Reshaping a nanobody against very short patch repair endonuclease

The surface covered by this nanobody combined a helical face, neighbouring loops and the strand at the end of the target's chain. The target was very short patch repair endonuclease from Roseobacteraceae, possibly a single domain of it. All structures and effects on binding were computed, not measured.

Target sequence: MADPLTPEQRKKVMRSNKGKNTKLELAVRKGLYARGLRYRLHGSGALGSPDLVFKKRRVVVFIHGCFWHQHPGCPKAAKVAQGREPKWAVKFKDNVARDKKNIEAALAAGFRVAVVWECAIEQKRKSSDKREATLDFLAEWITNRADRKIIEIG

Starting nanobody: DVQLVESGGGLVQPGGSLRLSCAASGRTSKFASYGWFRQAPGKAREFVVAINFLGNTYDAVSLEGRFTISRDNAKNTVYLQINSLRPEDTAVYYCASDLYPESSKLREPSGYDYWGQGTLVTVSS

Structure prediction before any mutation:
Amino acid sequence: MADPLTPEQRKKVMRSNKGKNTKLELAVRKGLYARGLRYRLHGSGALGSPDLVFKKRRVVVFIHGCFWHQHPGCPKAAKVAQGREPKWAVKFKDNVARDKKNIEAALAAGFRVAVVWECAIEQKRKSSDKREATLDFLAEWITNRADRKIIEIG
Amino acid sequence: DVQLVESGGGLVQPGGSLRLSCAASGRTSKFASYGWFRQAPGKAREFVVAINFLGNTYDAVSLEGRFTISRDNAKNTVYLQINSLRPEDTAVYYCASDLYPESSKLREPSGYDYWGQGTLVTVSS
Repeated sequence: MADPLTPEQRKKVMRSNKGKNTKLELAVRKGLYARGLRYRLHGSGALGSPDLVFKKRRVVVFIHGCFWHQHPGCPKAAKVAQGREPKWAVKFKDNVARDKKNIEAALAAGFRVAVVWECAIEQKRKSSDKREATLDFLAEWITNRADRKIIEIG
Repeated sequence: DVQLVESGGGLVQPGGSLRLSCAASGRTSKFASYGWFRQAPGKAREFVVAINFLGNTYDAVSLEGRFTISRDNAKNTVYLQINSLRPEDTAVYYCASDLYPESSKLREPSGYDYWGQGTLVTVSS
């Protein structure tokens, strides 16, 4: 329910979300590494601070938790979109705006951009098929020169 | 390139149901996204539903969940199930395809490179 969080509870929620984002990033990193791809981590602000950078192939990858980055139309973001989490609404609106600016920075720097949503890589039993399909496509798109500059998987 | 052929349109009674099919051929891909759009006489083409290669679906909230998309990759076919049909659902229904996922554009005609010729659905008033 929408009870107010104490400062200590809020800190715990923020720590838990940070750990989840690390697990998502690790899953994508391991999957791409297993497919023969090599990358640099955590690109500069000039590239929009992406999670992964493929310099030779000029690709950046952003890995987004669906709740914190407000994946449109996703069940994980529904409560905020419905106005049922007002204290988070401002934070998440800022996150969405920042995400847009980061993507624009990478494109302006001449990079192709992939956004990988949590729902495309999560570890639930049904999600294991989605994870592998996501990683197959992502690896193929990174490796092969393509005219499409932006993809979003999720 | 990709060819899309819709079928299954026709005349139906209000409250009825209808299933449209979209057969894809040519340079298809298991990574393709598909969308259904419709255009009523005198109106702009509007988004109905979409499905990406992961099986995630996106629908127009205003359609109240009466429209369900599904896909059969073995047959390269996409389906639109329309339930509780209303006279305002009368329109030409178009299937569309895009070979590169971009979920932020699945609700827009500009997000799709290939289009079928459409199939007419008429709901008697």

Each step tested one or two swaps on the template, the best design so far. Numbering ran sequentially along each chain rather than following an antibody scheme.

The first step changed Pro101 to Gln in the binder's CDR3 loop. The proline lay against target Phe137 and shared a backbone hydrogen bond with target Glu152. There was reason to expect about the same binding, so the template stayed. Glutamine kept both contacts, suggesting that neither required the proline ring.

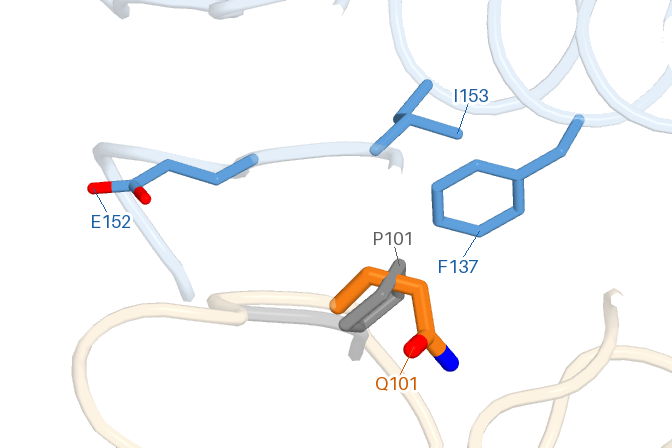
Pro101 to Gln near target Phe137 and Glu152, with the old side chain gray, the new one orange and target residues blue. Only one of the repeated predictions is pictured each time, with dashes for its possible hydrogen bonds; only those that persist from model to model count as bonds in the text.

Next came Leu54 to Ile and Tyr58 to Phe in CDR2. The leucine touched target Ala120 and Lys130, and the tyrosine hydrogen-bonded to the backbone of target Gly154. The pair helped predicted binding and became the template. Isoleucine additionally reached target Ile153 and Gly154, while phenylalanine lost the hydrogen bond. Better packing may have outweighed that loss, though neither swap was tested alone.

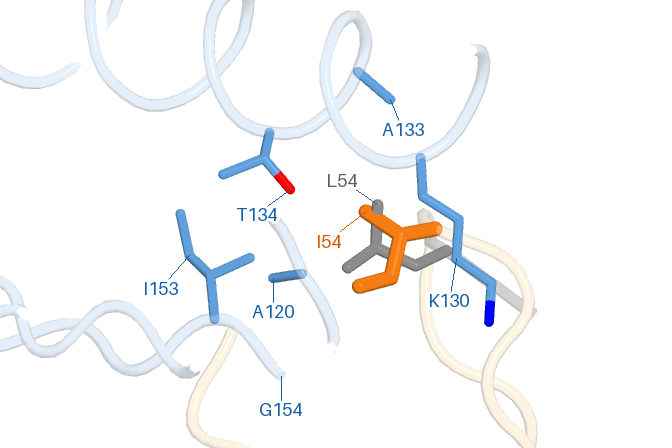
Leu54 to Ile near target Ala120, Lys130, Ile153 and Gly154.

Ile54 to Asp was paired with Glu102 to Ile, replacing that isoleucine and a CDR3 glutamate salt-bridged to target Arg148. This seemed to hurt modelled binding greatly and was dropped. Both new residues only grazed the target, and binder Phe53 lost target Thr134 and Phe137. A short, charged side chain probably suited the largely nonpolar patch at position 54 poorly.

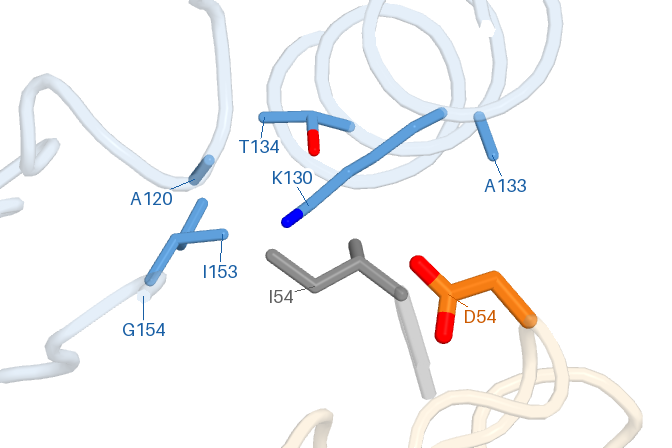
Ile54 to Asp near target Ala120, Lys130 and Ile153.

In CDR1, Phe31 to Tyr altered a ring resting against target Asp136 and Phe137. With this swap the complex was predicted to be tighter, and it became the template. Tyrosine kept the contact with target Phe137 and hydrogen-bonded to target Glu140. The added hydroxyl likely explained the gain, giving the carboxylate a partner without sacrificing aromatic packing.

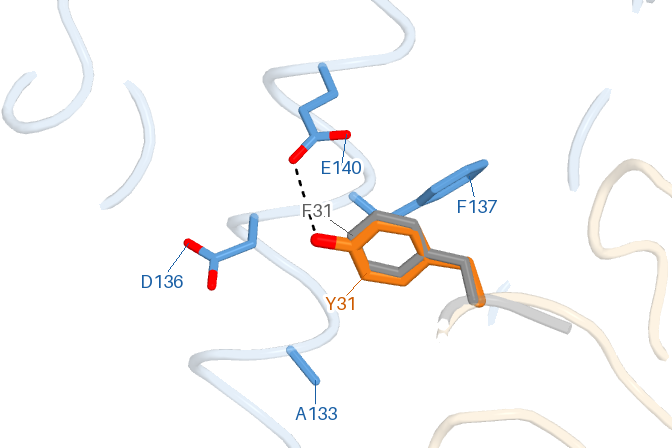
Phe31 to Tyr near target Asp136, Phe137 and Glu140.

Asn56 to Asp came with Glu102 to Val. The CDR2 asparagine hydrogen-bonded to target Lys130 and the Gly154 backbone, while the glutamate by now only skimmed the target. Much weaker binding was expected, and the template stood. Aspartate formed a salt bridge with target Lys130 but lost the Gly154 bond, as did binder Asn52; valine made little contact. Aspartate lacks the amide's hydrogen-bond donor, which may have mattered more than the added charge.

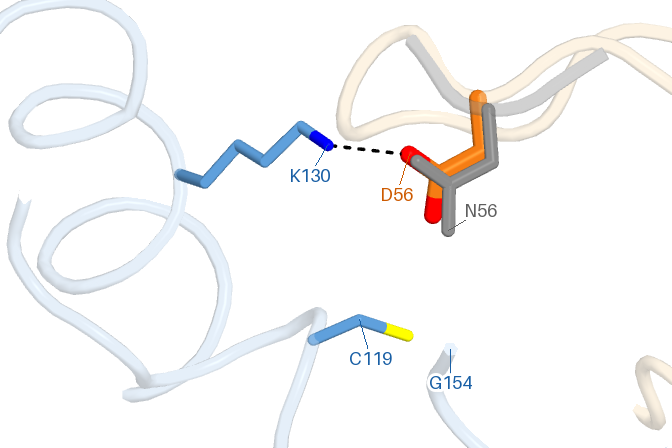
Asn56 to Asp near target Lys130 and Gly154.

Another step combined Ile54 to Phe with Ser103 to Glu. The isoleucine sat among target Ala120, Lys130, Ile153 and Gly154, and the CDR3 serine hydrogen-bonded to the target backbone at Glu152 and Gly154. The pair badly hurt computed binding and was discarded. The binder could not be placed reliably, so crowding by the larger side chains was only a possible explanation.

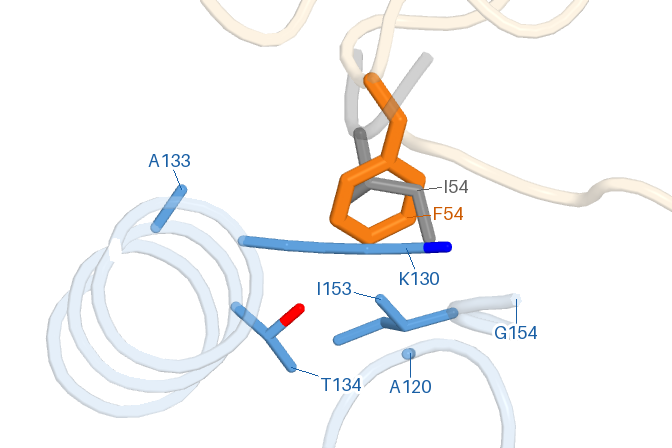
Ile54 to Phe near target Ala120, Lys130 and Ile153.

Ile54 to Glu and Ser104 to Asn changed the same packing residue and a CDR3 serine hydrogen-bonded to target Glu152. They appeared very damaging to predicted binding and were not kept. Again no dependable arrangement emerged, leaving no contacts to explain the result, although an acid at position 54 had also accompanied an earlier loss.

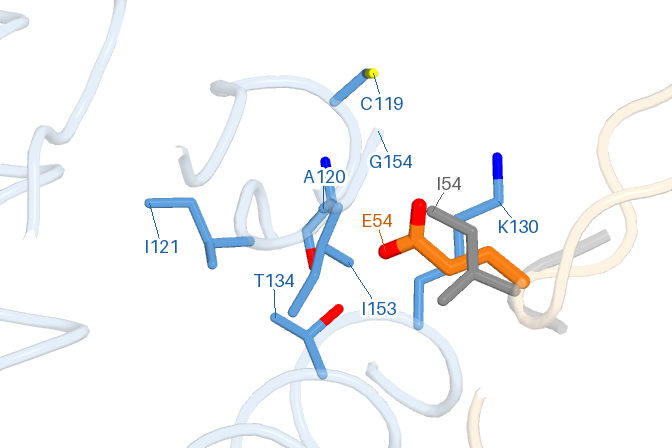
Ile54 to Glu, laid onto the earlier design's pose, near target Ala120, Lys130 and Ile153.

Phe58 to Tyr and Glu102 to Asn replaced residues with only glancing contacts, the ring at target Gly154 and the acid at target Arg148, Ile150 and Glu152. With both introduced, the modelled complex was tighter and became the template. The restored tyrosine regained its bond to the target Gly154 backbone and lay against His71 and Gly73. Asn102 made a backbone-to-backbone bond with target Glu152, and binder Asp98 regained a salt bridge to target Arg148. Either swap could have helped secure the target's chain end.

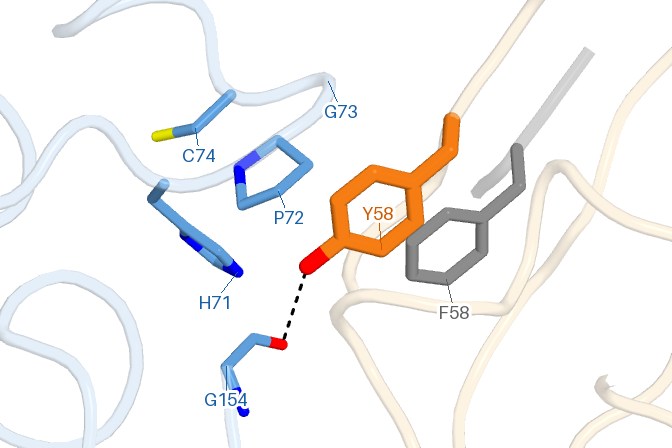
Phe58 to Tyr near target His71, Gly73 and Gly154.

Tyr100 to Glu and Pro101 to Leu followed in CDR3. The tyrosine nestled against target Trp141, Ala146, Arg148 and Ile151; the proline met target Phe137 and Ile153 and bonded to the Glu152 backbone. There was reason to expect far weaker binding, so neither was retained. Glutamate still touched target Arg148 but sat near the like charge of Asp147, leucine scarcely reached target Phe137, and binder positions 101 to 103 lost their backbone bonds to target Glu152. Lost packing and repulsion plausibly unsettled the loop.

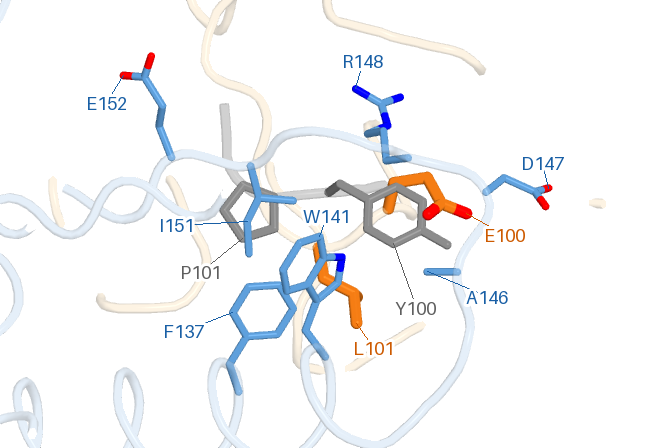
Tyr100 to Glu and Pro101 to Leu near target Phe137, Trp141, Asp147 and Arg148.

Pro101 to Arg then replaced the proline alone, with its contacts to target Phe137, Glu152 and Ile153. It severely hurt predicted binding and was rejected. Arginine merely brushed target Glu152, and the same backbone bonds vanished. Since glutamine had been tolerated on an earlier template, the position seemed to need a residue compatible with backbone pairing, not necessarily proline.

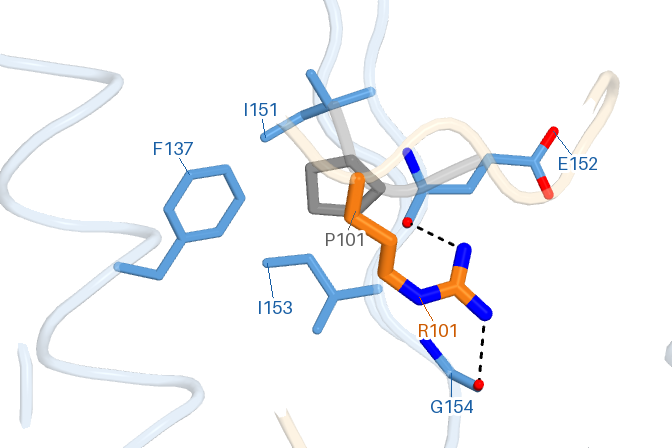
Pro101 to Arg near target Phe137, Glu152 and Ile153.

Asn56 to Ile exchanged the amide bonded to target Lys130 and Gly154 for a hydrocarbon. This seemed to cost a great deal of modelled affinity, and the template stayed. Isoleucine touched target Cys119, Lys130 and Gly154 without hydrogen bonds, and binder Asn52 lost its bond to target Gly154. Nonpolar contact apparently could not replace this polar network.

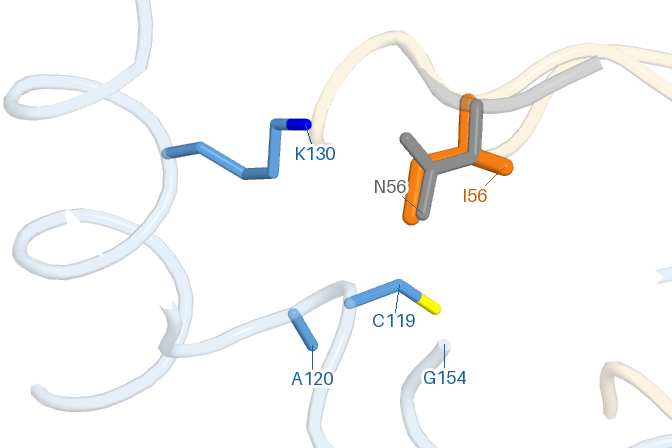
Asn56 to Ile near target Cys119, Lys130 and Gly154.

Asn56 to Val and Arg107 to His changed that same hydrogen-bonding amide and a CDR3 arginine lying against target Gly73. The computed complex was much weaker, so the pair was dropped. Valine touched only target Lys130, and histidine found no lasting contact. The missing amide was again a likely cause, though the arginine's loss may have contributed.

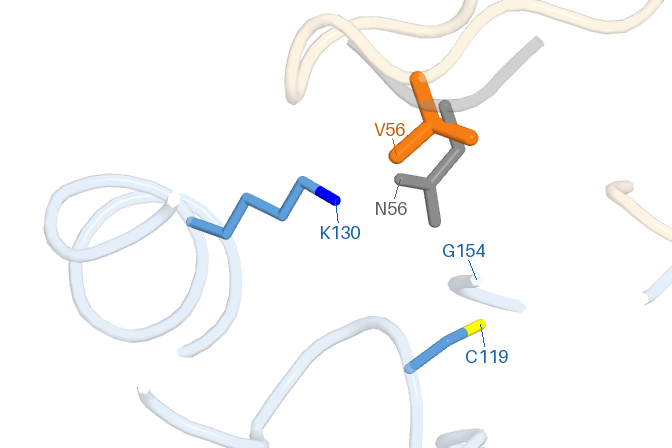
Asn56 to Val near target Lys130 and Gly154.

Ile54 to Leu was combined with Tyr58 to Asn. The isoleucine now touched target Ala120, Lys130 and Gly154, and the tyrosine spanned target His71, Gly73 and Gly154. Binding was expected to weaken, and the template stood. Leucine traded target Gly154 for Ala133, while asparagine retained only target Gly73. Both positions thus released the chain end, a plausible reason for the decline.

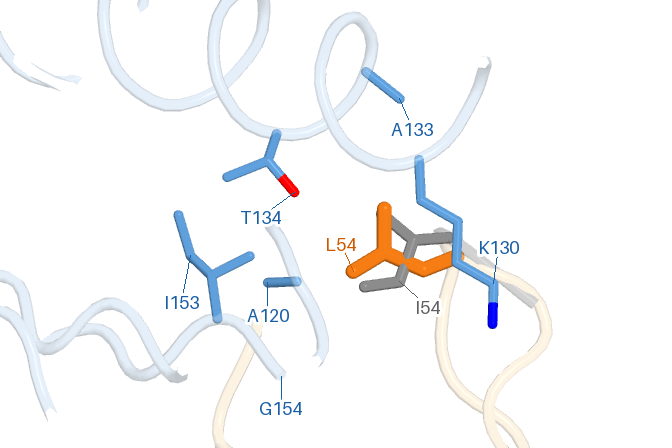
Ile54 to Leu near target Ala120, Lys130, Ala133 and Gly154.

Asn52 to Asp and Ile54 to Met involved CDR2 residues that both met target Gly154, by a hydrogen bond and by packing respectively. Together they sharply reduced predicted binding and were set aside. Methionine lay against target Ala120, Lys130 and Ile153, but aspartate held no persistent contact, and binder Asn56 lost target Gly154. A negative charge may have been unwelcome near the target's carboxyl terminus.

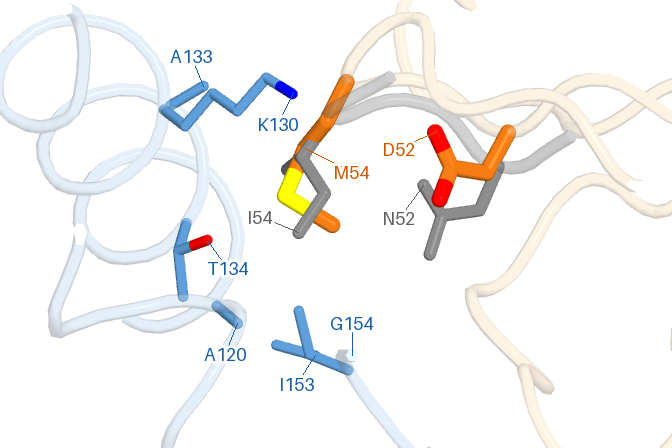
Asn52 to Asp and Ile54 to Met near target Lys130, Ile153 and Gly154.

Ile54 to Arg and Arg107 to Ala replaced the isoleucine beside target Ala120, Lys130 and Gly154 and the arginine beside target Gly73. They appeared to harm computed binding greatly and were not adopted. Arg54 hydrogen-bonded to target Thr134 and Gly154, but binder Asn56 lost its own bonds and alanine made no stable contact. The long arginine may have gained partners at its neighbour's expense.

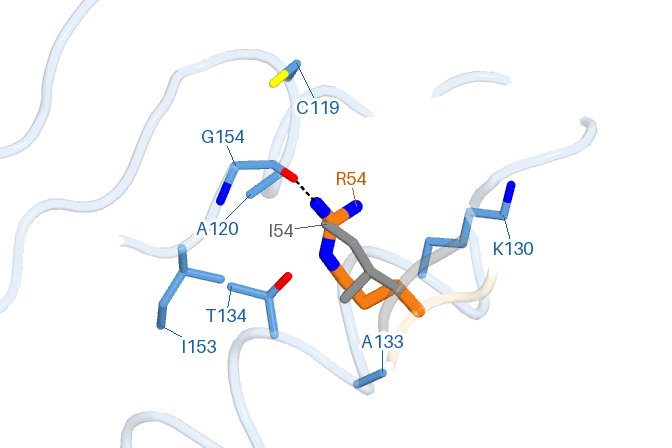
Ile54 to Arg near target Lys130, Thr134 and Gly154.

Tyr31 to Ile came with Phe53 to Thr. The tyrosine engaged target Phe137 and Glu140, and the CDR2 phenylalanine covered target Ala133, Thr134, Phe137 and Ile153. With both swaps, the predicted complex was far weaker, and the template stayed. No trustworthy placement was found, so lost aromatic packing around target Phe137 remained a conjecture.

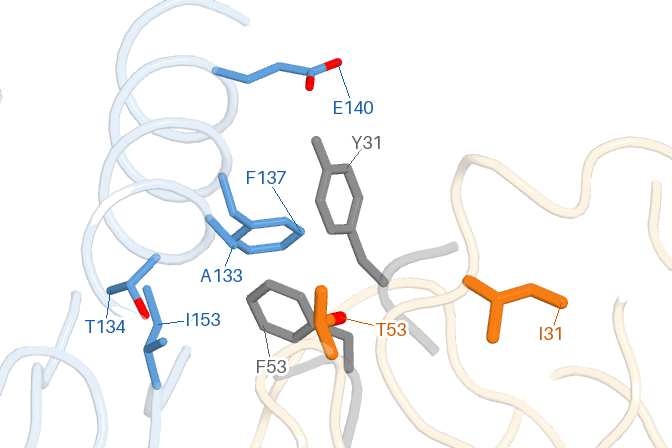
Tyr31 to Ile and Phe53 to Thr near target Ala133, Phe137, Glu140 and Ile153.

The best design carried Phe31 to Tyr, Leu54 to Ile and Glu102 to Asn, with Tyr58 restored. It was predicted to bind far better than the start, through a confidently modelled interface.

Final nanobody: DVQLVESGGGLVQPGGSLRLSCAASGRTSKYASYGWFRQAPGKAREFVVAINFIGNTYDAVSLEGRFTISRDNAKNTVYLQINSLRPEDTAVYYCASDLYPNSSKLREPSGYDYWGQGTLVTVSS

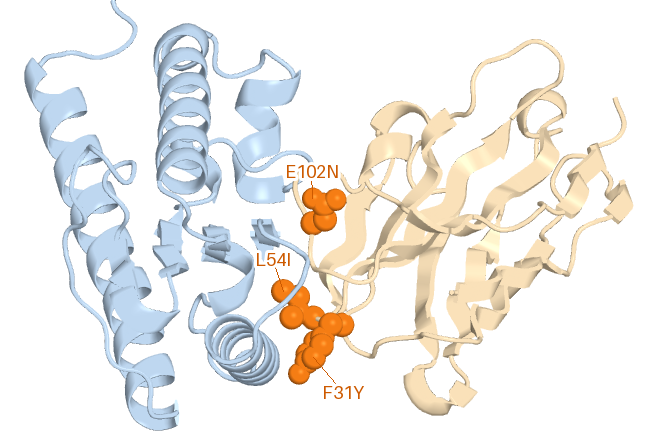
The whole final complex, with the target pale blue, the binder pale orange and side chains that differ from the start as orange spheres.

Overall, the predictions favored aromatic rings at binder positions 31 and 53 against target Phe137, with a hydroxyl at 31 for target Glu140, the only gain traced to a single swap. Around target Gly154, they favored binder amides at 52 and 56, a compact nonpolar isoleucine at 54 and tyrosine at 58. In CDR3, the preferred design kept Tyr100 against target Trp141, binder Asp98 and Asp113 paired with target Arg148, and modestly sized residues at 101 to 104 whose backbones bonded to target Glu152.

The predictions argued most directly against arginine at binder position 101 and isoleucine at 56. Less certainly, because the swaps came in pairs, they disfavored charged or bulkier residues at 54, acids at 52, 56, 100 and 103, and removal of the interface's aromatic rings.